Interviewer: The target is a DUF4145 domain-containing protein: MVIRNKLSWNSIEEVNRDFGSCLYDLQNFKILYDKEEMPELWARYIKEGFKSYMVSFLELTKAMLYYKSIDLNIKSKNFYDHLLACEYHNLLPKNSSIVIETLRKLRNDDSHGYDIPQFEDMYELFTENEEVFVSIRNSCKK

The starting design is an 80-residue minibinder: NMISKKKVRALLKFLRELLEILKENGGSEEQKEAVRELIEQAKKSGPKLVFYKALKIAYAIAIDNGLEEEIEELAKELDQ

Predicted complex (target, then binder):
């Protein structure tokens, strides 16, 4: 049996499909978390799921930029410099590079074990910038 | 990014039991079909994302049907 890595995409069409699903699931994780007083076990599952989908959103953004920039011959020093270049080329919405860089830093701030502060920071990032997340997702369609 | 076979089996048991509870407690046809689809997805030795998506959907369905106590009992087996 061949197990495919669902975070590995072979085309922009696959990225677009999964990007839409990822954003939809993030929005629903937030809705459920916001409206429910949950038992501790369920709250933990919802938080872990939300974090996992935020990481997937980051990977989908990277994949989208790979496919959309392949003919642009972009040269960049580091990841954030690459995001800014992609933004300049209209591959990302205006002012979105810092949001994705913040998400990358939050993903990389994974101390060993489960980190509840990481969820709180990712939740805050998403909540304060949901319109940016929607705009990034929509950039994939174009 | 994958979950263990033990967790897949526990998830399948959880979803199958939830489906039976929905049948007994008048869950909508749409909700029962959603659970059936999650069962099929989980059989594929699912990614971690599928595991959490299934739990999110199952919890929402259970709350919608007033099954808070039932779903809490089922969830204890998942956490093993």
């Amino acid at each position: 049996m061949v197990i495919r890595n669902k975070l590995s995409w072979n085309s922009i069409e696959e990225v677009n499909r999964d990007f839409g699903s990822c954003l939809y699931d993030l929005q629903n994780f937030k809705i459920l978390y916001d409206k429910e007083e949950m038992p501790e076990l369920w709250a933990r599952y919802i938080k872990e799921g939300f974090k996992s989908y935020m990481v997937s959103f980051l990977e989908l953004t990277k994949a989208m930029l790979y496919y959309k920039s392949i003919d642009l011959n972009i040269k960049s020093k580091n990841f954030y410099d690459h995001l800014l270049a992609c933004e300049y080329h209209n591959l990302l919405p205006k002012n979105s590079s810092i949001v994705i860089e913040t998400l990358r830093k939050l993903r990389n701030d994974d101390s060993h074990g489960y980190d509840i502060p990481q969820f709180e920071d990712m939740y805050e990032l998403f909540t304060e910038n949901e319109e940016v997340f929607v705009s990034i997702r929509n950039s994939c369609k174009k | 990014n994958m979950i263990s076979k033990k967790k897949v089996r526990a998830l399948l048991k959880f979803l199958r039991e939830l489906l039976e509870i929905l049948k007994e407690n008048g869950g909508s046809e749409e909700q029962k079909e959603a659970v059936r689809e999650l069962i099929e997805q989980a059989k594929k030795s699912g990614p971690k994302l599928v595991f959490y998506k299934a739990l999110k959907i199952a919890y929402a369905i259970a709350i919608d049907n007033g099954l808070e106590e039932e779903i809490e009992e089922l969830a204890k087996e998942l956490d093993q």

Where do they meet?

Designer: At a mostly helical patch of the target. Every structure and outcome here is predicted, and none comes from a binding measurement. The binder's F14, L55, Y59, I71 and A75 surround target W42. Along binder helix 3, L49 rests on target S52 and Y53, Y52 covers target E48 and G49, and K53 and K56 form salt bridges with target D25. From helix 4, D79 pairs with target R44.

Interviewer: In the first round, does M2I+L49I+K56P+D79P impair binding?

Designer: Yes, predicted binding is severely impaired, and the binder has no reliable placement. Proline removes the charges that paired with target D25 and R44, and may distort helices 3 and 4. Binder M2 has no steady contact to lose, but the four effects cannot be separated. The starting design remains the incumbent, our best so far.

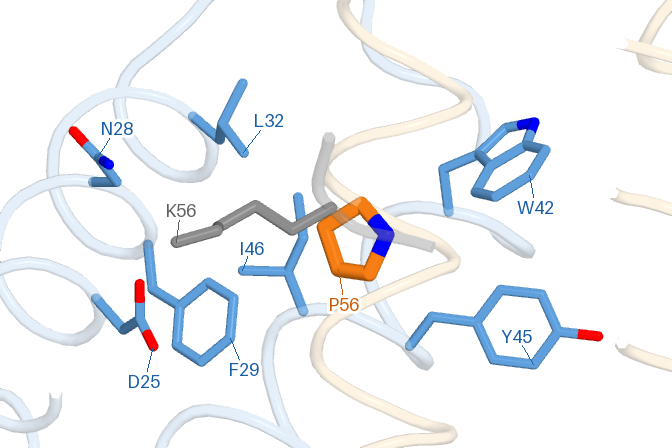
K56P near target D25, N28 and F29, with the old side chain gray, the new one orange and target residues blue. In every panel, a dashed line is a polar contact in that particular model; a bond that most other predictions lack is treated as absent in the text.

Interviewer: Would K56H+E72F+K76I+L78W likely compromise the binder's hold?

Designer: Yes, the modelled hold is far weaker, with no dependable pose. Histidine is shorter than lysine and mostly neutral, so it probably gives up the bridge to target D25. The helix 4 substitutions, near target P39, L41 and Y45, may contribute too.

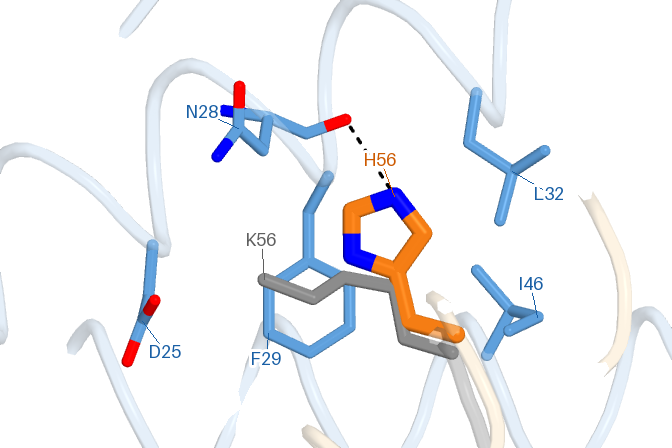
K56H beside target D25, F29 and I46.

Interviewer: Which direction does affinity move with K56R?

Designer: Upward, in the prediction, so K56R enters the incumbent. Arginine keeps the salt bridge to target D25 and the contacts with N28 and F29, though the one with I46 drops away. Its broad, flat charged group may pair better with the carboxylate while lying against those neighbors.

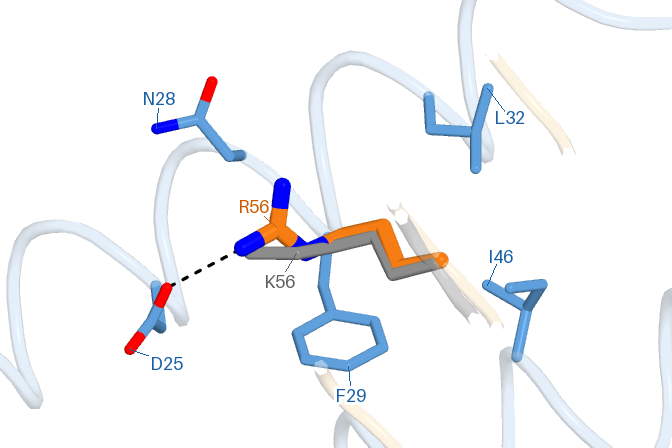
K56R with target D25, N28, F29 and I46.

Interviewer: I'm deciding whether to order Y52V. Does it bind better or worse than the incumbent?

Designer: Far worse, by prediction, and no convincing complex emerges. The binder's tyrosine lies over target E48 and G49. Glycine leaves a flat stretch of helix that a ring can cover, and valine is probably too short to reach it.

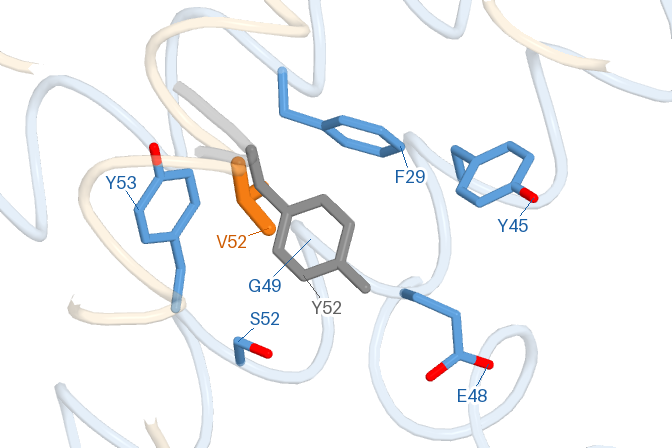
Y52V opposite target E48 and G49.

Interviewer: How does Y52I+R56I look for binding?

Designer: Poor; computed binding deteriorates sharply, and the pose is uncertain. The ring over target G49 and the charge facing target D25 disappear together, and isoleucine supplies neither feature.

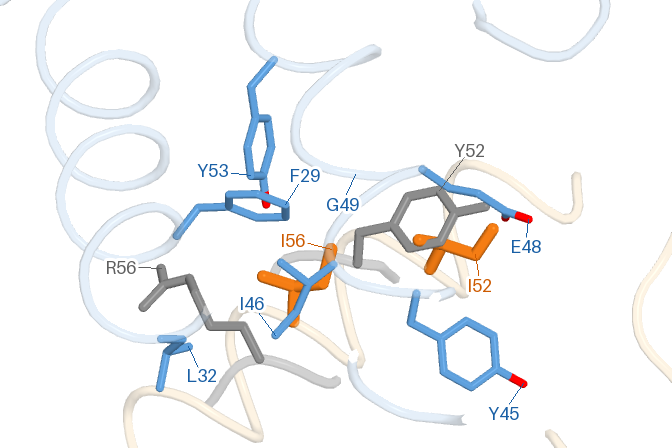
Y52I+R56I near target F29, I46, E48 and G49.

Interviewer: Does R56Q impair binding?

Designer: Yes, predicted binding is impaired. Glutamine touches target N28, F29 and L32 and hydrogen bonds to the backbone of D25, but the salt bridge is gone. A neutral hydrogen bond seems an incomplete replacement for the charge pair.

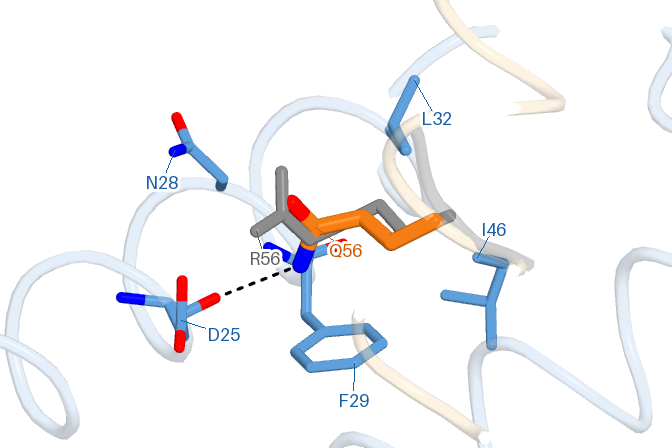
R56Q among target D25, N28, F29 and L32.

Interviewer: Would Y52H+L78I likely compromise the hold?

Designer: Yes, it is expected to loosen greatly. Histidine still meets target E48 and G49, while isoleucine only grazes target Y45, which leucine rested against. The smaller, more polar ring, the thinner contact with Y45, or both could be responsible.

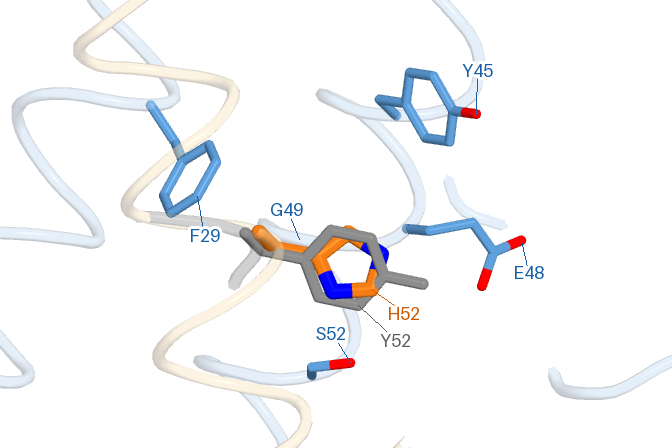
Y52H with target Y45, E48 and G49.

Interviewer: Which way does affinity move with R56E?

Designer: Steeply downward, as modelled. Glutamate touches target F29 and I46, but the bridge to D25 is lost, and the like charges probably repel. Elsewhere, binder Y59 gains contact with target P39, and binder L78 leaves target Y45.

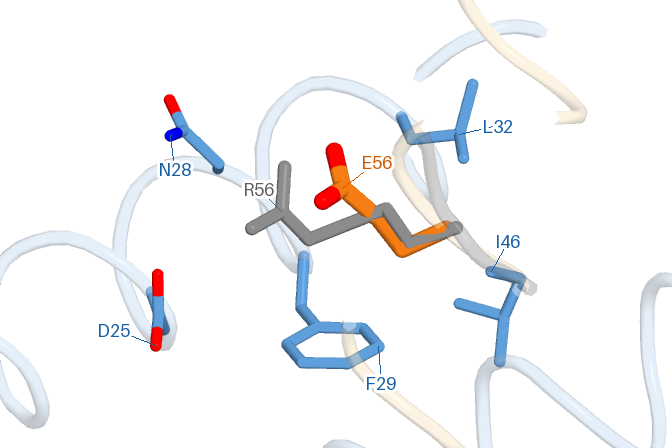
R56E near target D25, F29 and I46.

Interviewer: If I order Y52Q, should I expect better or worse binding?

Designer: Much worse, according to the prediction, which cannot place the binder reliably. Glutamine can form hydrogen bonds but has no ring to lay over target E48 and G49. Together with valine, it suggests that tyrosine's broad face matters.

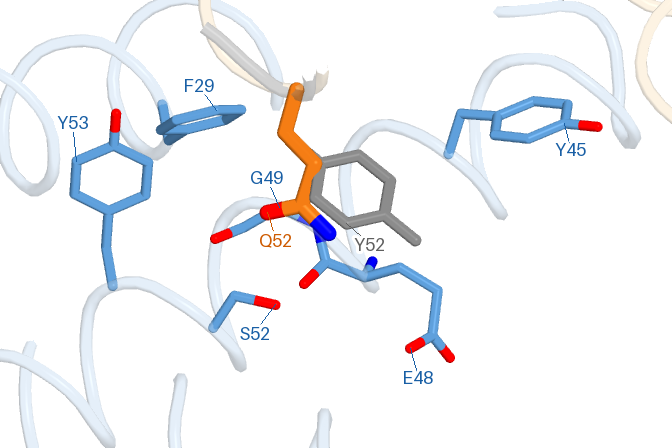
Y52Q laid onto the earlier design's pose, near target E48 and G49.

Interviewer: How does I71L look for binding?

Designer: Unremarkable, with predicted binding about the same, so the incumbent keeps I71. Both side chains lean on target W42, which seems to accept either hydrophobic shape here. Binder Y59 picks up target P39, while binder L78 loses target Y45.

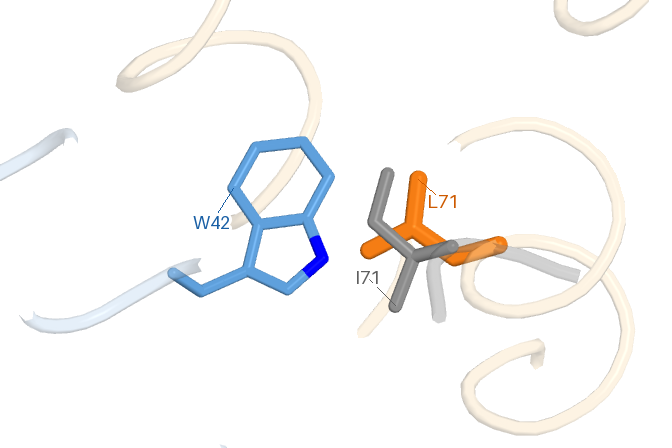
I71L beside target W42.

Interviewer: Does G27A+E72D impair binding?

Designer: No, it improves predicted binding, and both join the incumbent. Binder E72 only brushed target P39 and W42, whereas the shorter aspartate hydrogen bonds to W42. That is a plausible source of the gain. Binder position 27, in a loop, has no steady target contact either way, but an indirect contribution from alanine cannot be excluded.

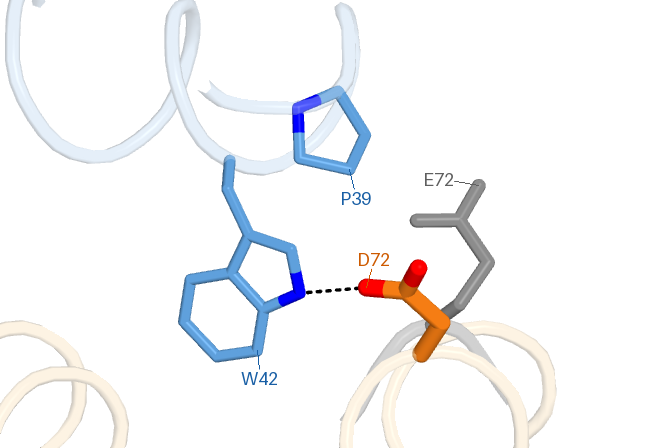
E72D with target P39 and W42.

Interviewer: Would L55Y likely compromise the hold?

Designer: Yes, the computed hold weakens drastically, and no trustworthy pose remains. The binder's leucine fits against target W42 and Y45. Tyrosine is longer, more rigid and tipped with a hydroxyl, so it probably crowds that hydrophobic space.

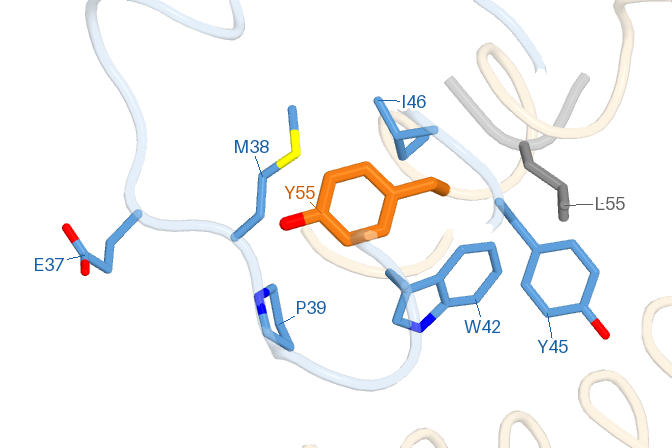
L55Y beside target W42, Y45 and I46.

Interviewer: Which direction does affinity take with L49I+Y52I+R56A+D72H?

Designer: Far downward in the prediction, with the docking unresolved. This round replaces the side chains meeting target Y53, G49, D25 and W42, respectively. Earlier single substitutions make binder positions 52 and 56 likely suspects, but the other two may add to the loss.

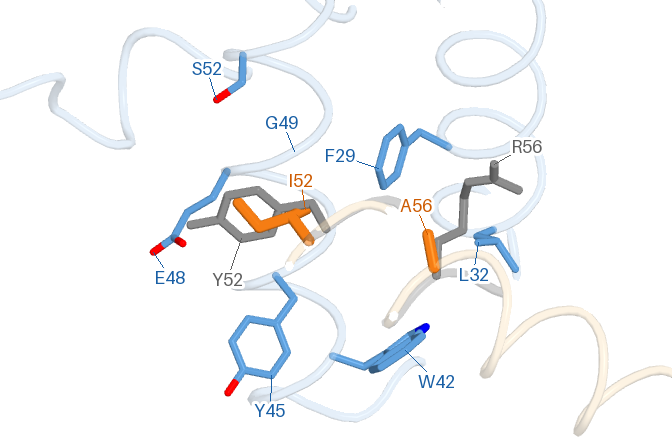
Y52I+R56A near target F29, Y45, E48 and G49.

Interviewer: I'm considering ordering K32I+P47S+E77K+D79E. Better or worse than the incumbent?

Designer: Better; predicted binding improves, and all four carry forward. Glutamate at 79 keeps aspartate's contact with target L41, salt bridge to R44 and hydrogen bond to Y45, and its longer chain now also lies against Y45. The other three positions have no steady target contact before or after. They could act through the binder's fold, so D79E cannot take sole credit.

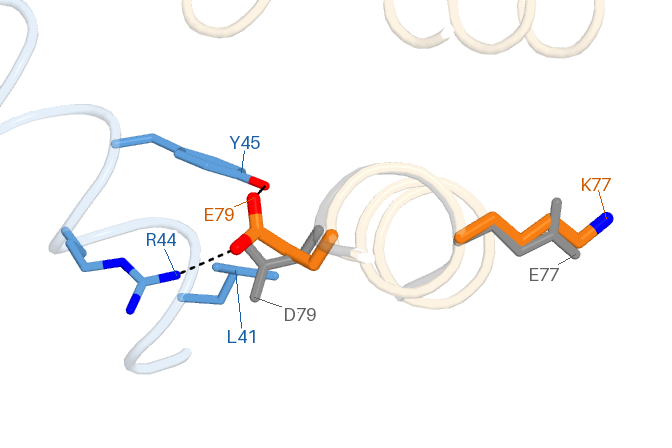
E77K+D79E with target L41, R44 and Y45.

Interviewer: How does A75G look for binding?

Designer: Unremarkable; modelled binding is essentially unchanged, and alanine stays. Its methyl group rests on target W42, while glycine only skims L41, W42 and Y45. Binder D72 loses its hydrogen bond to target W42, but binder I71 gains a backbone one, which may compensate.

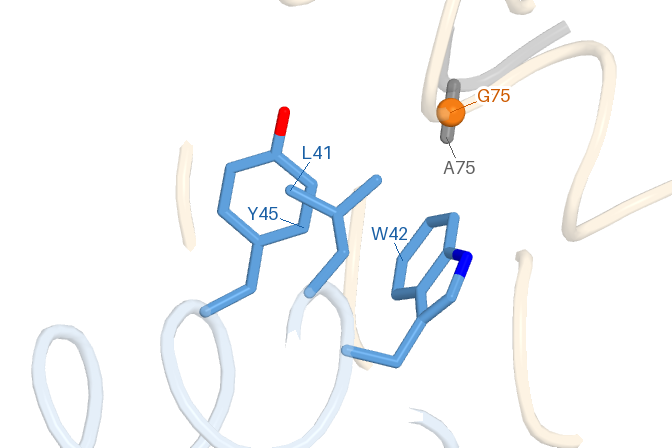
A75G facing target L41, W42 and Y45.

Interviewer: Does Y52W+I63Y+A75F+E79M impair binding?

Designer: Yes, heavily, in the prediction. Tryptophan retains target Y45, E48 and G49. Tyrosine at 63 meets target K35 where isoleucine grazed E36, and phenylalanine spreads from target W42 onto L41 and Y45. Methionine, however, loses all of glutamate's contacts, including the bridge to target R44. Binder R56 and Y59 gain target L32 and P39, respectively, while binder L49 loses target S56. The added bulk may shift the binder, and the new contacts apparently do not repay the losses.

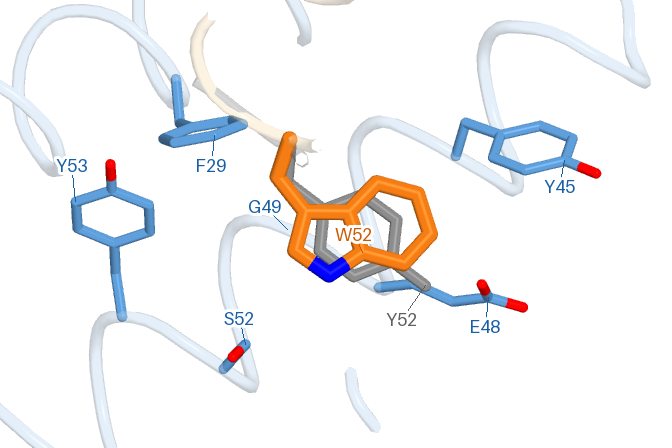
Y52W over target Y45, E48 and G49.

Interviewer: Would F14W+L55W+R56L+A75V likely compromise the hold?

Designer: Yes, a much weaker hold is predicted. Binder W55 and V75 still touch target W42, but position 14 loses that contact and D72 loses its hydrogen bond. Leucine at 56 sits against target N28, F29 and L32 with no charge for D25. Binder K53 takes up that bridge, and binder Y52 adds a hydrogen bond to target E48 and contact with S52, seemingly without making up the difference.

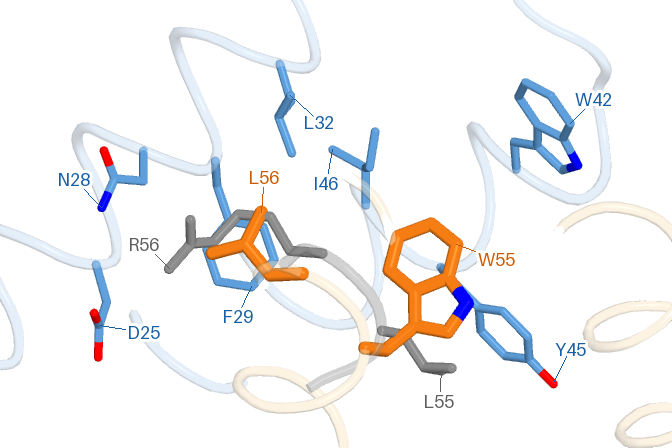
L55W+R56L with target D25, F29, W42 and Y45.

Interviewer: Where does affinity go with L49Q+Y52Q+L55F+R56E?

Designer: Sharply downward, as computed, with no credible bound arrangement. Y52Q and R56E were each very costly alone. This round also puts a polar group where leucine met target Y53, and a larger ring between target W42 and Y45, but their separate effects are unknown.

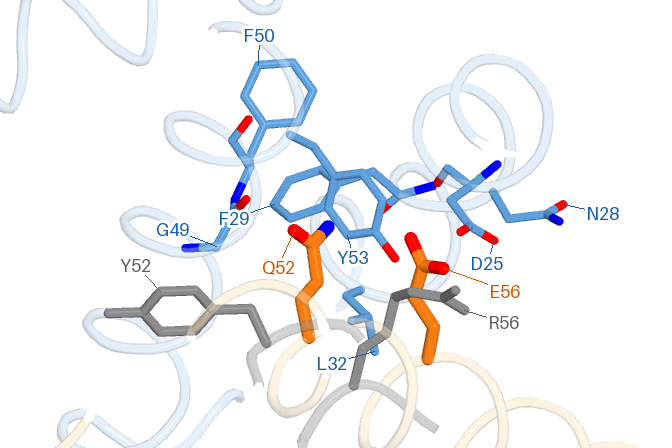
Y52Q+R56E near target D25, F29, G49 and Y53.

Interviewer: Which design comes out best overall?

Designer: The one carrying G27A+K32I+P47S+K56R+E72D+E77K+D79E. It is predicted to bind far better than the start, with a confidently modelled interface: NMISKKKVRALLKFLRELLEILKENGASEEQIEAVRELIEQAKKSGSKLVFYKALRIAYAIAIDNGLEEEIDELAKKLEQ

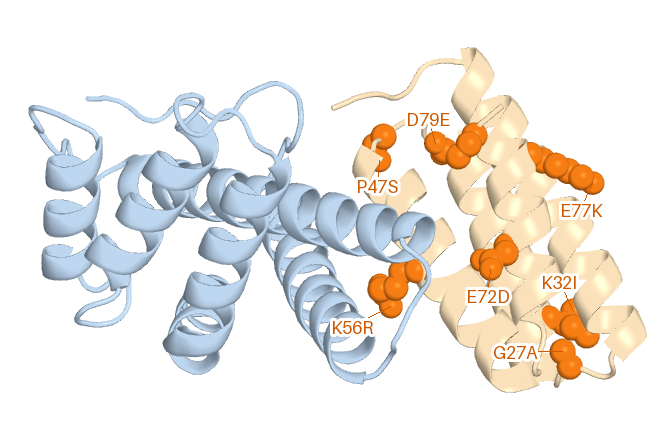
The whole final complex, with the target pale blue, the binder pale orange and side chains that differ from the start as orange spheres.

Interviewer: What does this target want from a binder?

Designer: The predictions favor a hydrophobic cradle for target W42, built from binder F14, L55, Y59, I71 and A75. Leucine at 71 or glycine at 75 is tolerated, but tyrosine at 55 is not. They favor tyrosine at binder position 52, over target Y45, E48 and G49, and a positive charge at 56 for target D25, with arginine ahead of lysine. Binder L49 covers target S52, Y53 and S56, though it is never varied alone.

On binder helix 4, the favored design has aspartate at 72 to hydrogen bond with target W42 and glutamate at 79 to engage target R44 and Y45, although both arrive alongside other substitutions. The predictions argue against removing the ring at 52, neutralizing or reversing the charge at 56 and, less conclusively, putting prolines in the contact helices or several bulkier side chains around target W42.